# Nanobody mutations at the surface of an integron-associated protein

The target was the integron-associated effector binding protein domain-containing protein from Thermodesulfobacteriota.

Target sequence: MARKKLEESEYEAYFDSLSKGMKEQVAEIEVMAVGIMDKEQTGWIPCYGISYDPPEKTISIMCEYIDHNIKKPREVWVKESDSGIAAIEITGAEGYIHLLKFKEPVAI

Starting nanobody, numbered sequentially rather than by an antibody scheme: EVQLVESGGGLVQPGRSLTLSCAASGFTFSDAIMGWYRQAPGKQRELVAAIFDEYINYADSVKGRFTISRDNAKNSIYLQMNSLRPEDTALYYCAAFDLDDYEKYWGQGTQVTVSS

This is the structural model for those sequences.
Amino acid sequence: MARKKLEESEYEAYFDSLSKGMKEQVAEIEVMAVGIMDKEQTGWIPCYGISYDPPEKTISIMCEYIDHNIKKPREVWVKESDSGIAAIEITGAEGYIHLLKFKEPVAI
Amino acid sequence: EVQLVESGGGLVQPGRSLTLSCAASGFTFSDAIMGWYRQAPGKQRELVAAIFDEYINYADSVKGRFTISRDNAKNSIYLQMNSLRPEDTALYYCAAFDLDDYEKYWGQGTQVTVSS
Repeated sequence: MARKKLEESEYEAYFDSLSKGMKEQVAEIEVMAVGIMDKEQTGWIPCYGISYDPPEKTISIMCEYIDHNIKKPREVWVKESDSGIAAIEITGAEGYIHLLKFKEPVAI
Repeated sequence: EVQLVESGGGLVQPGRSLTLSCAASGFTFSDAIMGWYRQAPGKQRELVAAIFDEYINYADSVKGRFTISRDNAKNSIYLQMNSLRPEDTALYYCAAFDLDDYEKYWGQGTQVTVSS
């Protein structure tokens, strides 16, 4: 799978477009510090969307029973497959990596 | 295929230093979180140090004594271990979390023994 870096100016429109393809999507959120490979994870749960709020500089991942907020994201990388977007990697402050994995790739 | 090959382990006296090396192949080295883990007999494997991009993380027990470094040209990471203590005795593993496939890879380990 190929990794593609998004620029901050692309976050809002990209996530809005991705969310349209996420209807009934199941995903897993894994949060890891650099080097802690077995870190907090949600397990596979229904996820409804992802958004970016430019004034607050906050990425929000909205899933069943969980709203996961990532403030002041440093980098966002998307993993592209032949059938769509397989994952989103978000580097937050202090070297935390938030990995949003889709059970099935999301078509855009 | 992914390969992680550790070297530099040995028997040393307390207070001395040792440098571990890990040569990696079979994945895009710059797209991996690289690290050193250790496992003492009867204990769970634990993080020692990890590096990704400009970010470095150390276990509290080794902060100030151990230094991880990365050489992308040689596809290698290193662990400089100073002021070694008997409790640092363990099998030390090189590890990679490859962001291309989200798989974890482990080396065979190199033994470090700190004893009088």

Every structure and every effect on binding described here came from computation, not from experiment.

## Tyr55 to Phe and Asp100 to Phe

The first design changed the binder's Tyr55 to Phe in CDR2 and Asp100 to Phe in CDR3, and the prediction was weaker binding than at the start. Tyr55 had rested against target Val34, Arg74, Glu94 and Gly95 and hydrogen-bonded to Arg74, while the Asp100 backbone had bonded to target Lys79. The variant could not be placed reliably, so its new contacts were unknown.

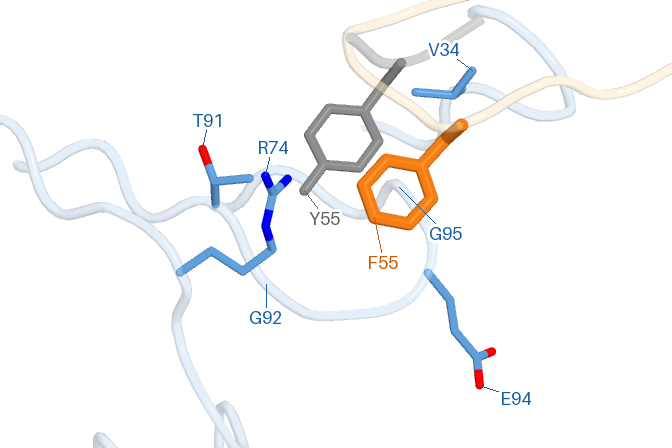
Tyr55 to Phe near target Val34, Arg74, Glu94 and Gly95, with the old side chain gray, the new one orange and target residues blue. Throughout, dashed lines are the polar contacts of just the one model drawn; a bond that most other predictions lack is treated as absent in the text.

## Asp100 to Phe

After Asp100 to Phe alone, the predicted affinity was lower than that of the starting design. Again no dependable pose emerged. Although Asp100 had bonded to target Lys79 through its backbone, a small acidic side chain probably suited that basic neighbour better than a bulky ring did.

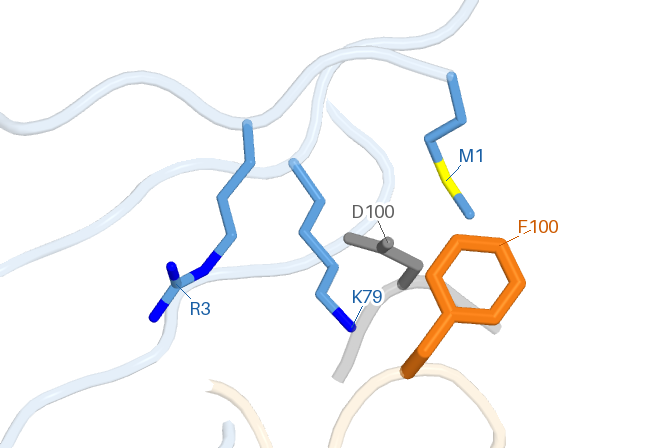
Asp100 to Phe beside target Met1, Arg3 and Lys79.

## Glu54 to Tyr, Tyr55 to Asn and Lys104 to Trp

With Glu54 to Tyr, Tyr55 to Asn and Lys104 to Trp in place, the target was predicted to be engaged better, and this design became the running best. In CDR2, Tyr54 replaced a salt bridge to target Arg74 with packing, and Asn55 kept a hydrogen bond to that arginine while giving up the old ring's packing. In CDR3, Trp104 lost the lysine's bond to the backbone of target Met37 but covered both Met37 and Gly35, as binder Tyr37 lost touch with Met37. This design alone could not apportion the credit.

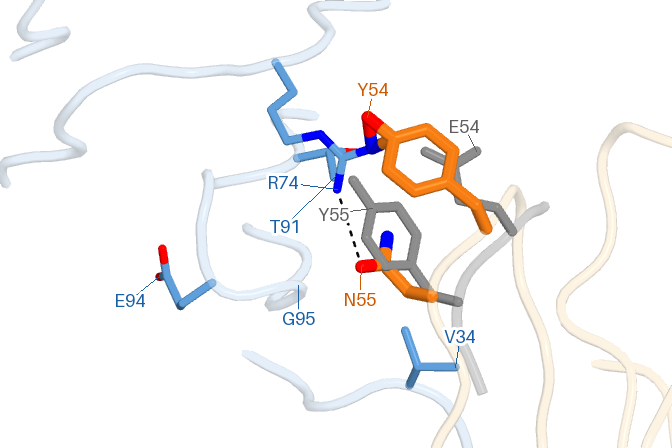
Tyr55 to Asn and Glu54 to Tyr near target Val34, Arg74, Glu94 and Gly95.

## Asp53 to Glu and Tyr102 to Arg

According to the prediction, the variant with Asp53 to Glu and Tyr102 to Arg bound worse than the running best. Glu53 in CDR2 reached target Arg3 and Trp77 but remained near the like-charged Glu75. Arg102 in CDR3 gave up the tyrosine's hydrogen bond to target Glu89 and its contact with Lys101, pairing with Glu30 close to the positive Lys39. New salt bridges apparently did not offset the repulsions and lost contacts.

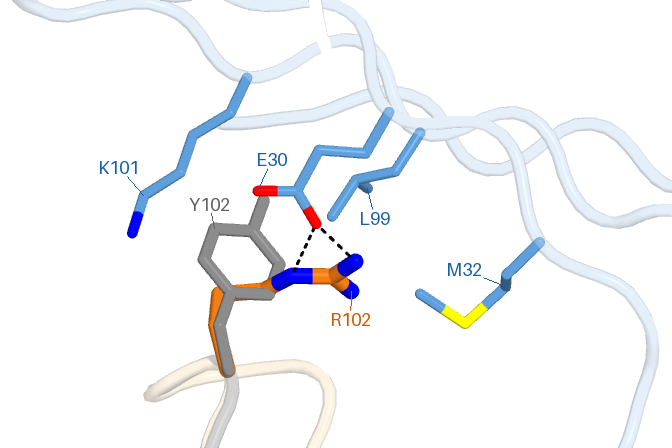
Tyr102 to Arg near target Glu30, Leu99 and Lys101, with the old binder laid onto the new pose.

## Trp104 to Lys

Reverting Trp104 to Lys left the binder's predicted hold far looser than that of the running best. The indole had lain across target Gly35 and Met37, and without it no trustworthy pose was found. This isolated position 104 and suggested that a broad ring suited the target loop better than a flexible, charged chain.

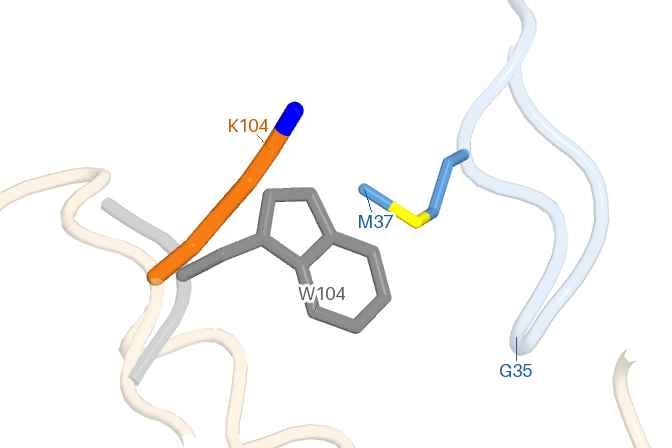
Trp104 to Lys beside target Gly35 and Met37, with the variant laid onto the earlier design's pose.

## Asp53 to Ser

Asp53 to Ser came next. It was predicted to enhance binding and was carried forward. Asp53 had put a negative charge beside target Glu75, whereas the neutral serine hydrogen-bonded to it. Turning a repulsion into a bond plausibly explained the gain, even though binder Asn55 lost its hydrogen bond to target Arg74.

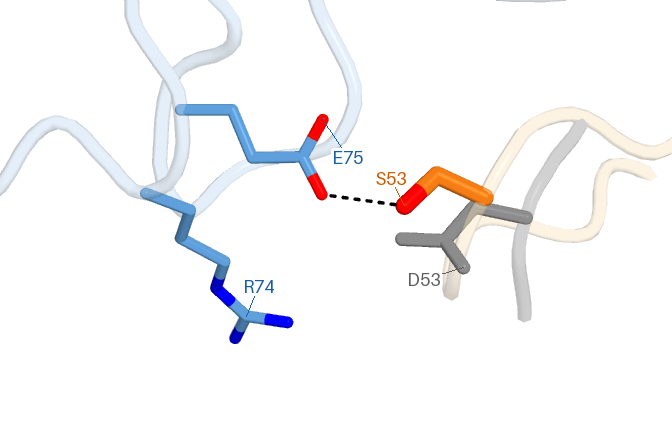
Asp53 to Ser beside target Arg74 and Glu75.

## Asp31 to Glu and Asp100 to Asn

After Asp31 to Glu and Asp100 to Asn, the computed affinity was lower than that of the running best. Glu31 in CDR1 kept the packing and salt bridge with target Arg3, and Asn100 kept the backbone bond to target Lys79. These unchanged contacts did not explain the decline.

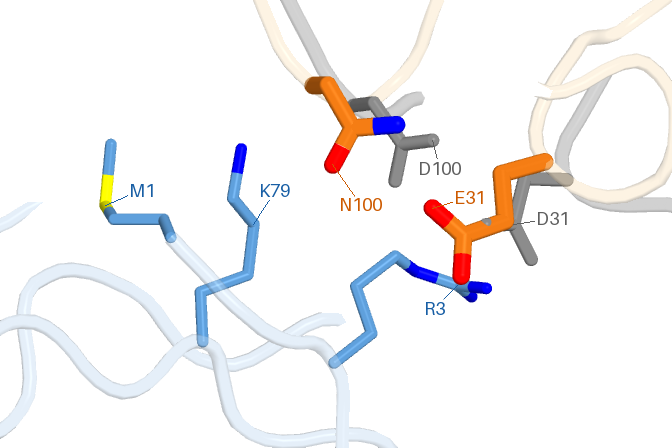
Asp100 to Asn and Asp31 to Glu with target Met1, Arg3 and Lys79.

## Trp104 to Lys alongside Ser53

With Trp104 to Lys introduced into the Ser53 design, the target was predicted to be engaged far worse than by the running best. Removing the ring from target Gly35 and Met37 again left the binder's placement uncertain. Serine at position 53 evidently could not compensate.

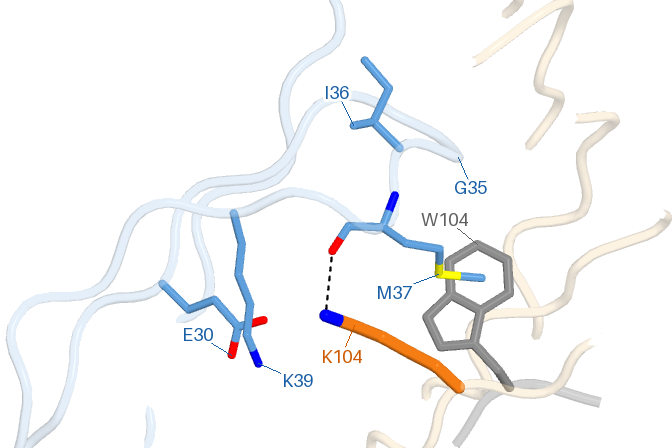
Trp104 to Lys near target Gly35, Ile36 and Met37.

## Ile33 to Pro and Leu99 to Ile

According to the prediction, the binder with Ile33 to Pro and Leu99 to Ile bound far worse than the running best. Ile33 in CDR1 had touched target Ile97, and binder Leu99 in CDR3 had leaned on target Arg3 while its backbone bonded to Lys79. Proline or the β-branched isoleucine may have distorted a loop, but no reliable structure was available to show it.

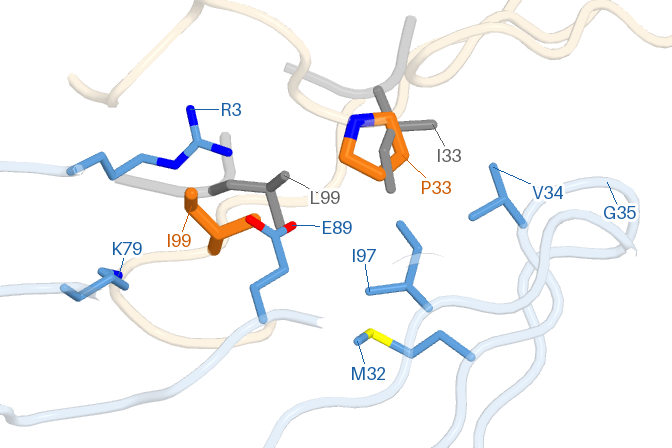
Leu99 to Ile and Ile33 to Pro near target Arg3, Val34, Lys79 and Ile97.

## Phe97 to Tyr, Tyr102 to Lys and Trp104 to Val

Together, Phe97 to Tyr, Tyr102 to Lys and Trp104 to Val left the modelled hold far looser than that of the running best. Phe97 had contacted target Met32, Tyr102 had lain against target Lys79, Leu99 and Lys101 while bonding to Glu89, and Trp104 had covered target Gly35 and Met37. The variant had no well-defined pose. Losing aromatic surface from CDR3 was a likely cause, though the mutations could not be separated.

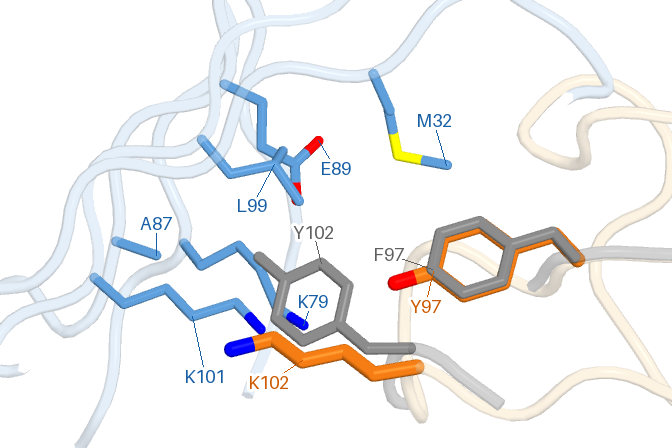
Tyr102 to Lys and Phe97 to Tyr near target Met32, Glu89, Leu99 and Lys101, with the variant laid onto the earlier design's pose.

## Phe52 to Leu and Phe97 to Glu

For Phe52 to Leu with Phe97 to Glu, the prediction was greatly reduced binding. Leu52 in CDR2 still met target Val34 and Ile97, and Glu97 still met target Met32 while adding a salt bridge to Lys39. Framework Leu47, however, lost contact with target Gly35. A smaller side chain and a charged one probably covered these nonpolar residues less well than the rings had.

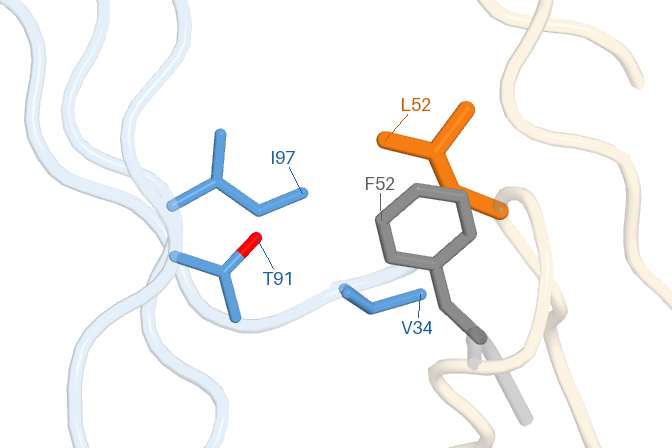
Phe52 to Leu beside target Val34, Thr91 and Ile97.

## Phe52 to Tyr and Leu99 to Phe

After Phe52 to Tyr and Leu99 to Phe, the predicted affinity was higher, and both mutations entered the running best. Tyr52 preserved the ring's contacts with target Val34 and Ile97 and added a hydrogen bond to Arg3. Phe99 retained the leucine's interactions with target Arg3 and Lys79 and extended onto Glu89. Elsewhere, binder Tyr37 regained target Met37, and binder Asn55 drew away from target Gly95. Each new side chain added to existing contacts, so either or both may have helped.

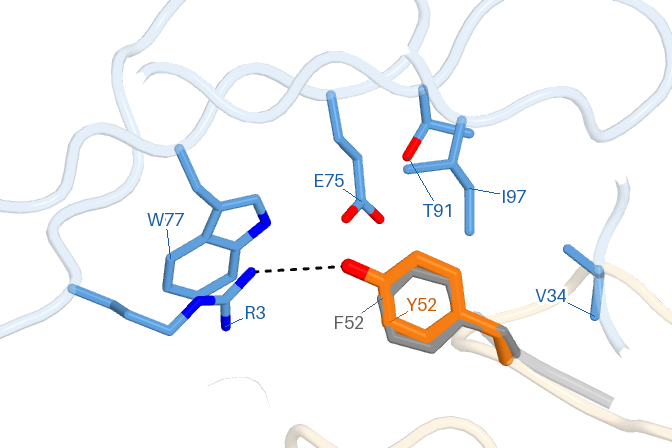
Phe52 to Tyr near target Arg3, Val34 and Ile97.

## Phe99 to His

With Phe99 to His in place, the modelled engagement was far worse than for the running best. His99 kept the contacts with target Arg3 and Lys79 but hydrogen-bonded to Glu89 instead of packing against it. Binder Tyr52 also bonded to that glutamate, while binder Tyr102 lost its own bond there. The polar ring appeared to have rearranged a favorable network.

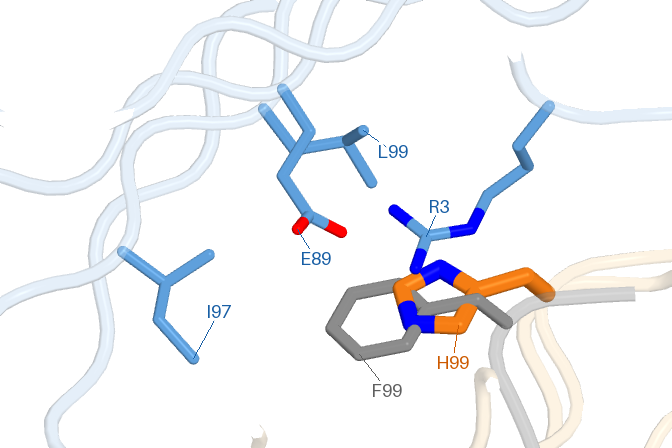
Phe99 to His among target Arg3, Glu89, Ile97 and Leu99.

## Ser53 to Asn and Phe99 to Tyr

By the prediction, the variant with Ser53 to Asn and Phe99 to Tyr bound far worse than the running best. Asn53 still bonded to target Glu75 and also touched Trp77. Tyr99 stayed against target Glu89 but left Arg3, and binder Asp100 lost its bond to target Lys79. As with histidine, target Glu89 switched partners from binder Tyr102 to Tyr52, suggesting that polarity at position 99 was costly, although Asn53 may have contributed.

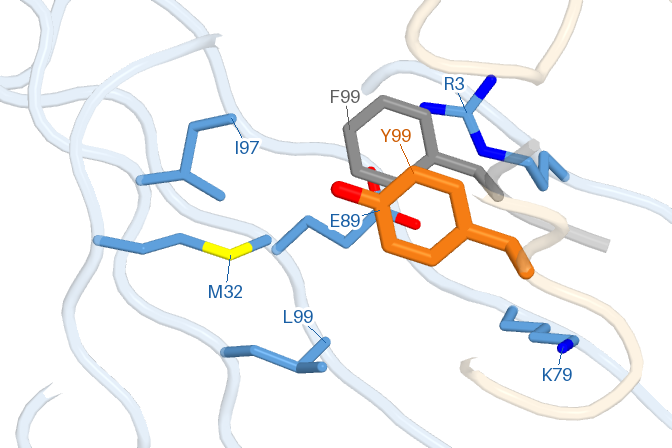
Phe99 to Tyr near target Arg3, Lys79 and Glu89.

## Asn55 to Glu and Trp104 to Phe

Asn55 to Glu with Trp104 to Phe left the predicted hold looser than that of the running best. Asn55 had only grazed the target, whereas Glu55 formed a salt bridge with its Arg74. Phe104 kept target Met37 but exchanged Gly35 for Met32. The pose shifted, breaking the hydrogen bonds from binder Tyr37 to target Gly35 and from binder Tyr52 to target Arg3. The smaller ring or the new charge pair may have caused the shift.

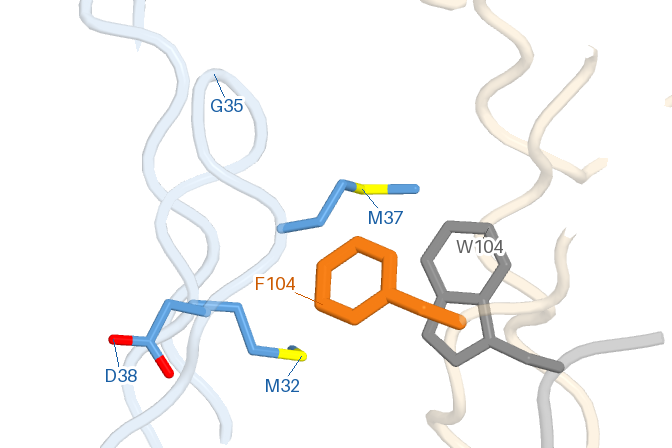
Trp104 to Phe beside target Met32, Gly35 and Met37.

## Trp104 to Lys alongside Tyr52 and Phe99

Trp104 to Lys was then tried in the design carrying Tyr52 and Phe99. The prediction was a large loss of binding. Lys104 touched target Met37, bonded to its backbone and paired with Asp38, but no longer covered Gly35. Binder Ala50 and Asn57 lost interactions with target Val34, and Tyr52 lost its bond to target Arg3. The indole therefore seemed to help seat the wider interface.

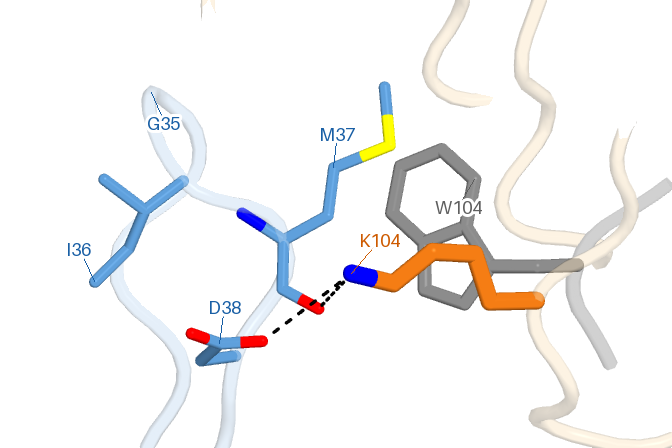
Trp104 to Lys beside target Gly35, Ile36, Met37 and Asp38.

## Tyr54 to Glu

After Tyr54 to Glu, the computed affinity was about the same, and the running best kept its tyrosine. Tyr54 had merely brushed target Glu75, and Glu54 made no lasting contact. The position probably contributed little in this setting.

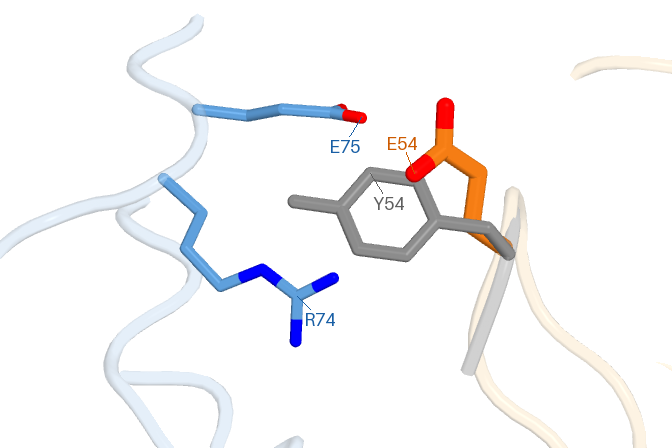
Tyr54 to Glu near target Arg74 and Glu75.

## Tyr52 to Arg, Asn55 to Tyr and Asp101 to Asn

With Tyr52 to Arg, Asn55 to Tyr and Asp101 to Asn in place, the target was predicted to be engaged worse than by the running best. Arg52 still packed against target Val34 and Ile97 and gained a bond to Thr91, but it met Arg3 with a like charge instead of a hydrogen bond. Binder Ser53 also lost its bond to target Glu75. These costs may have outweighed the packing of Tyr55 against target Arg74, Thr91, Glu94 and Gly95. Binder position 101 went from a faint contact with target Lys79 to none that persisted.

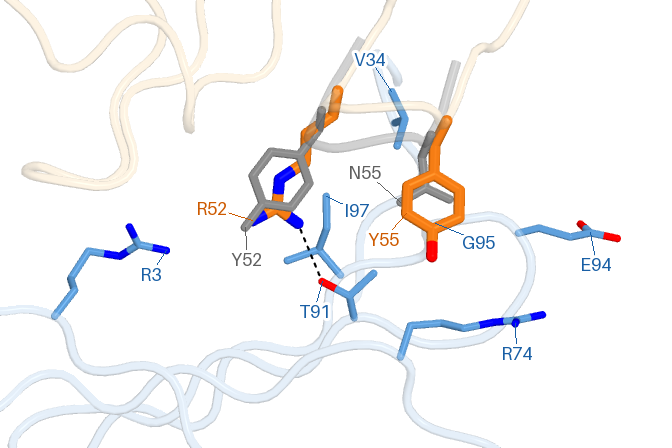
Tyr52 to Arg and Asn55 to Tyr near target Arg3, Val34, Arg74 and Thr91.

## Asp31 to Thr, Asn55 to Tyr and Trp104 to Lys

According to the prediction, the variant with Asp31 to Thr, Asn55 to Tyr and Trp104 to Lys bound far worse than the running best. Thr31 gave up the salt bridge to target Arg3, which also lost its bond with binder Tyr52. Tyr55 settled against target Val34, Glu94 and Gly95, while Lys104 held target Met37 but left Gly35. The lysine alone had caused a large predicted loss, so the effects of the other mutations remained uncertain.

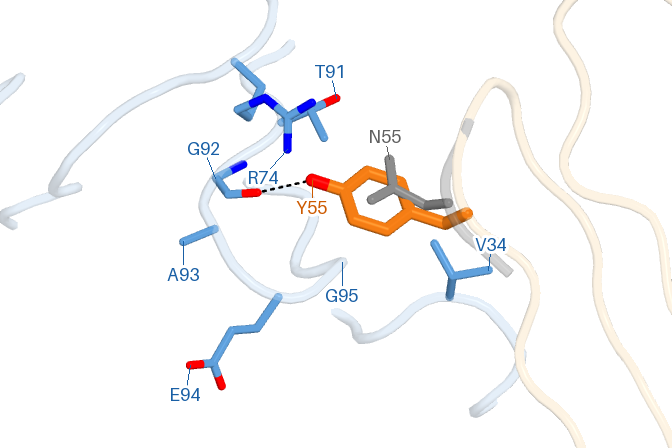
Asn55 to Tyr near target Val34, Arg74, Glu94 and Gly95.

## The resulting design

The best design overall carried Phe52 to Tyr, Asp53 to Ser, Glu54 to Tyr, Tyr55 to Asn, Leu99 to Phe and Lys104 to Trp. It was predicted to bind far better than the starting nanobody, with a confidently modelled interface.

Final sequence: EVQLVESGGGLVQPGRSLTLSCAASGFTFSDAIMGWYRQAPGKQRELVAAIYSYNINYADSVKGRFTISRDNAKNSIYLQMNSLRPEDTALYYCAAFDFDDYEWYWGQGTQVTVSS

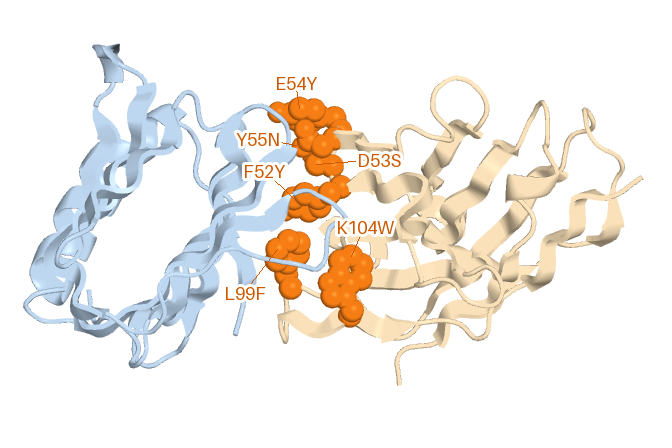
The whole final complex, with the target pale blue, the binder pale orange and side chains that differ from the start as orange spheres.

## What the predictions favored

The predictions favored broad nonpolar coverage of the target loop from Val34 to Met37. The clearest preference was for tryptophan at binder position 104, over target Gly35 and Met37. Binder Tyr37, Leu47, Ala50, Asn57 and Trp106, never varied, completed that grip, with Tyr37 and Asn57 bonding to the loop's backbone. On the target's strands, Met32 was met by binder Phe97, and Ile97 by binder Ile33 and Tyr52.

Near the target's charged residues, the favored binder had a nonpolar ring at 99, tyrosines at 52 and 102 bonding to target Arg3 and Glu89 respectively, and a small neutral hydrogen-bond donor at 53 facing target Glu75. It kept aspartates at 31 and 100, beside target Arg3 and Lys79. Single mutations supported the choices at binder positions 53, 99, 100 and 104, while those at 31, 33, 52, 97 and 102 rested on combined changes. Positions 54 and 55 ended up peripheral.

The predictions argued against lysine at 104, polar rings at 99, phenylalanine at 100, and like charges beside target Glu75 or Arg3. Designs that traded a well-packed aromatic ring for a new salt bridge were repeatedly predicted to bind less well.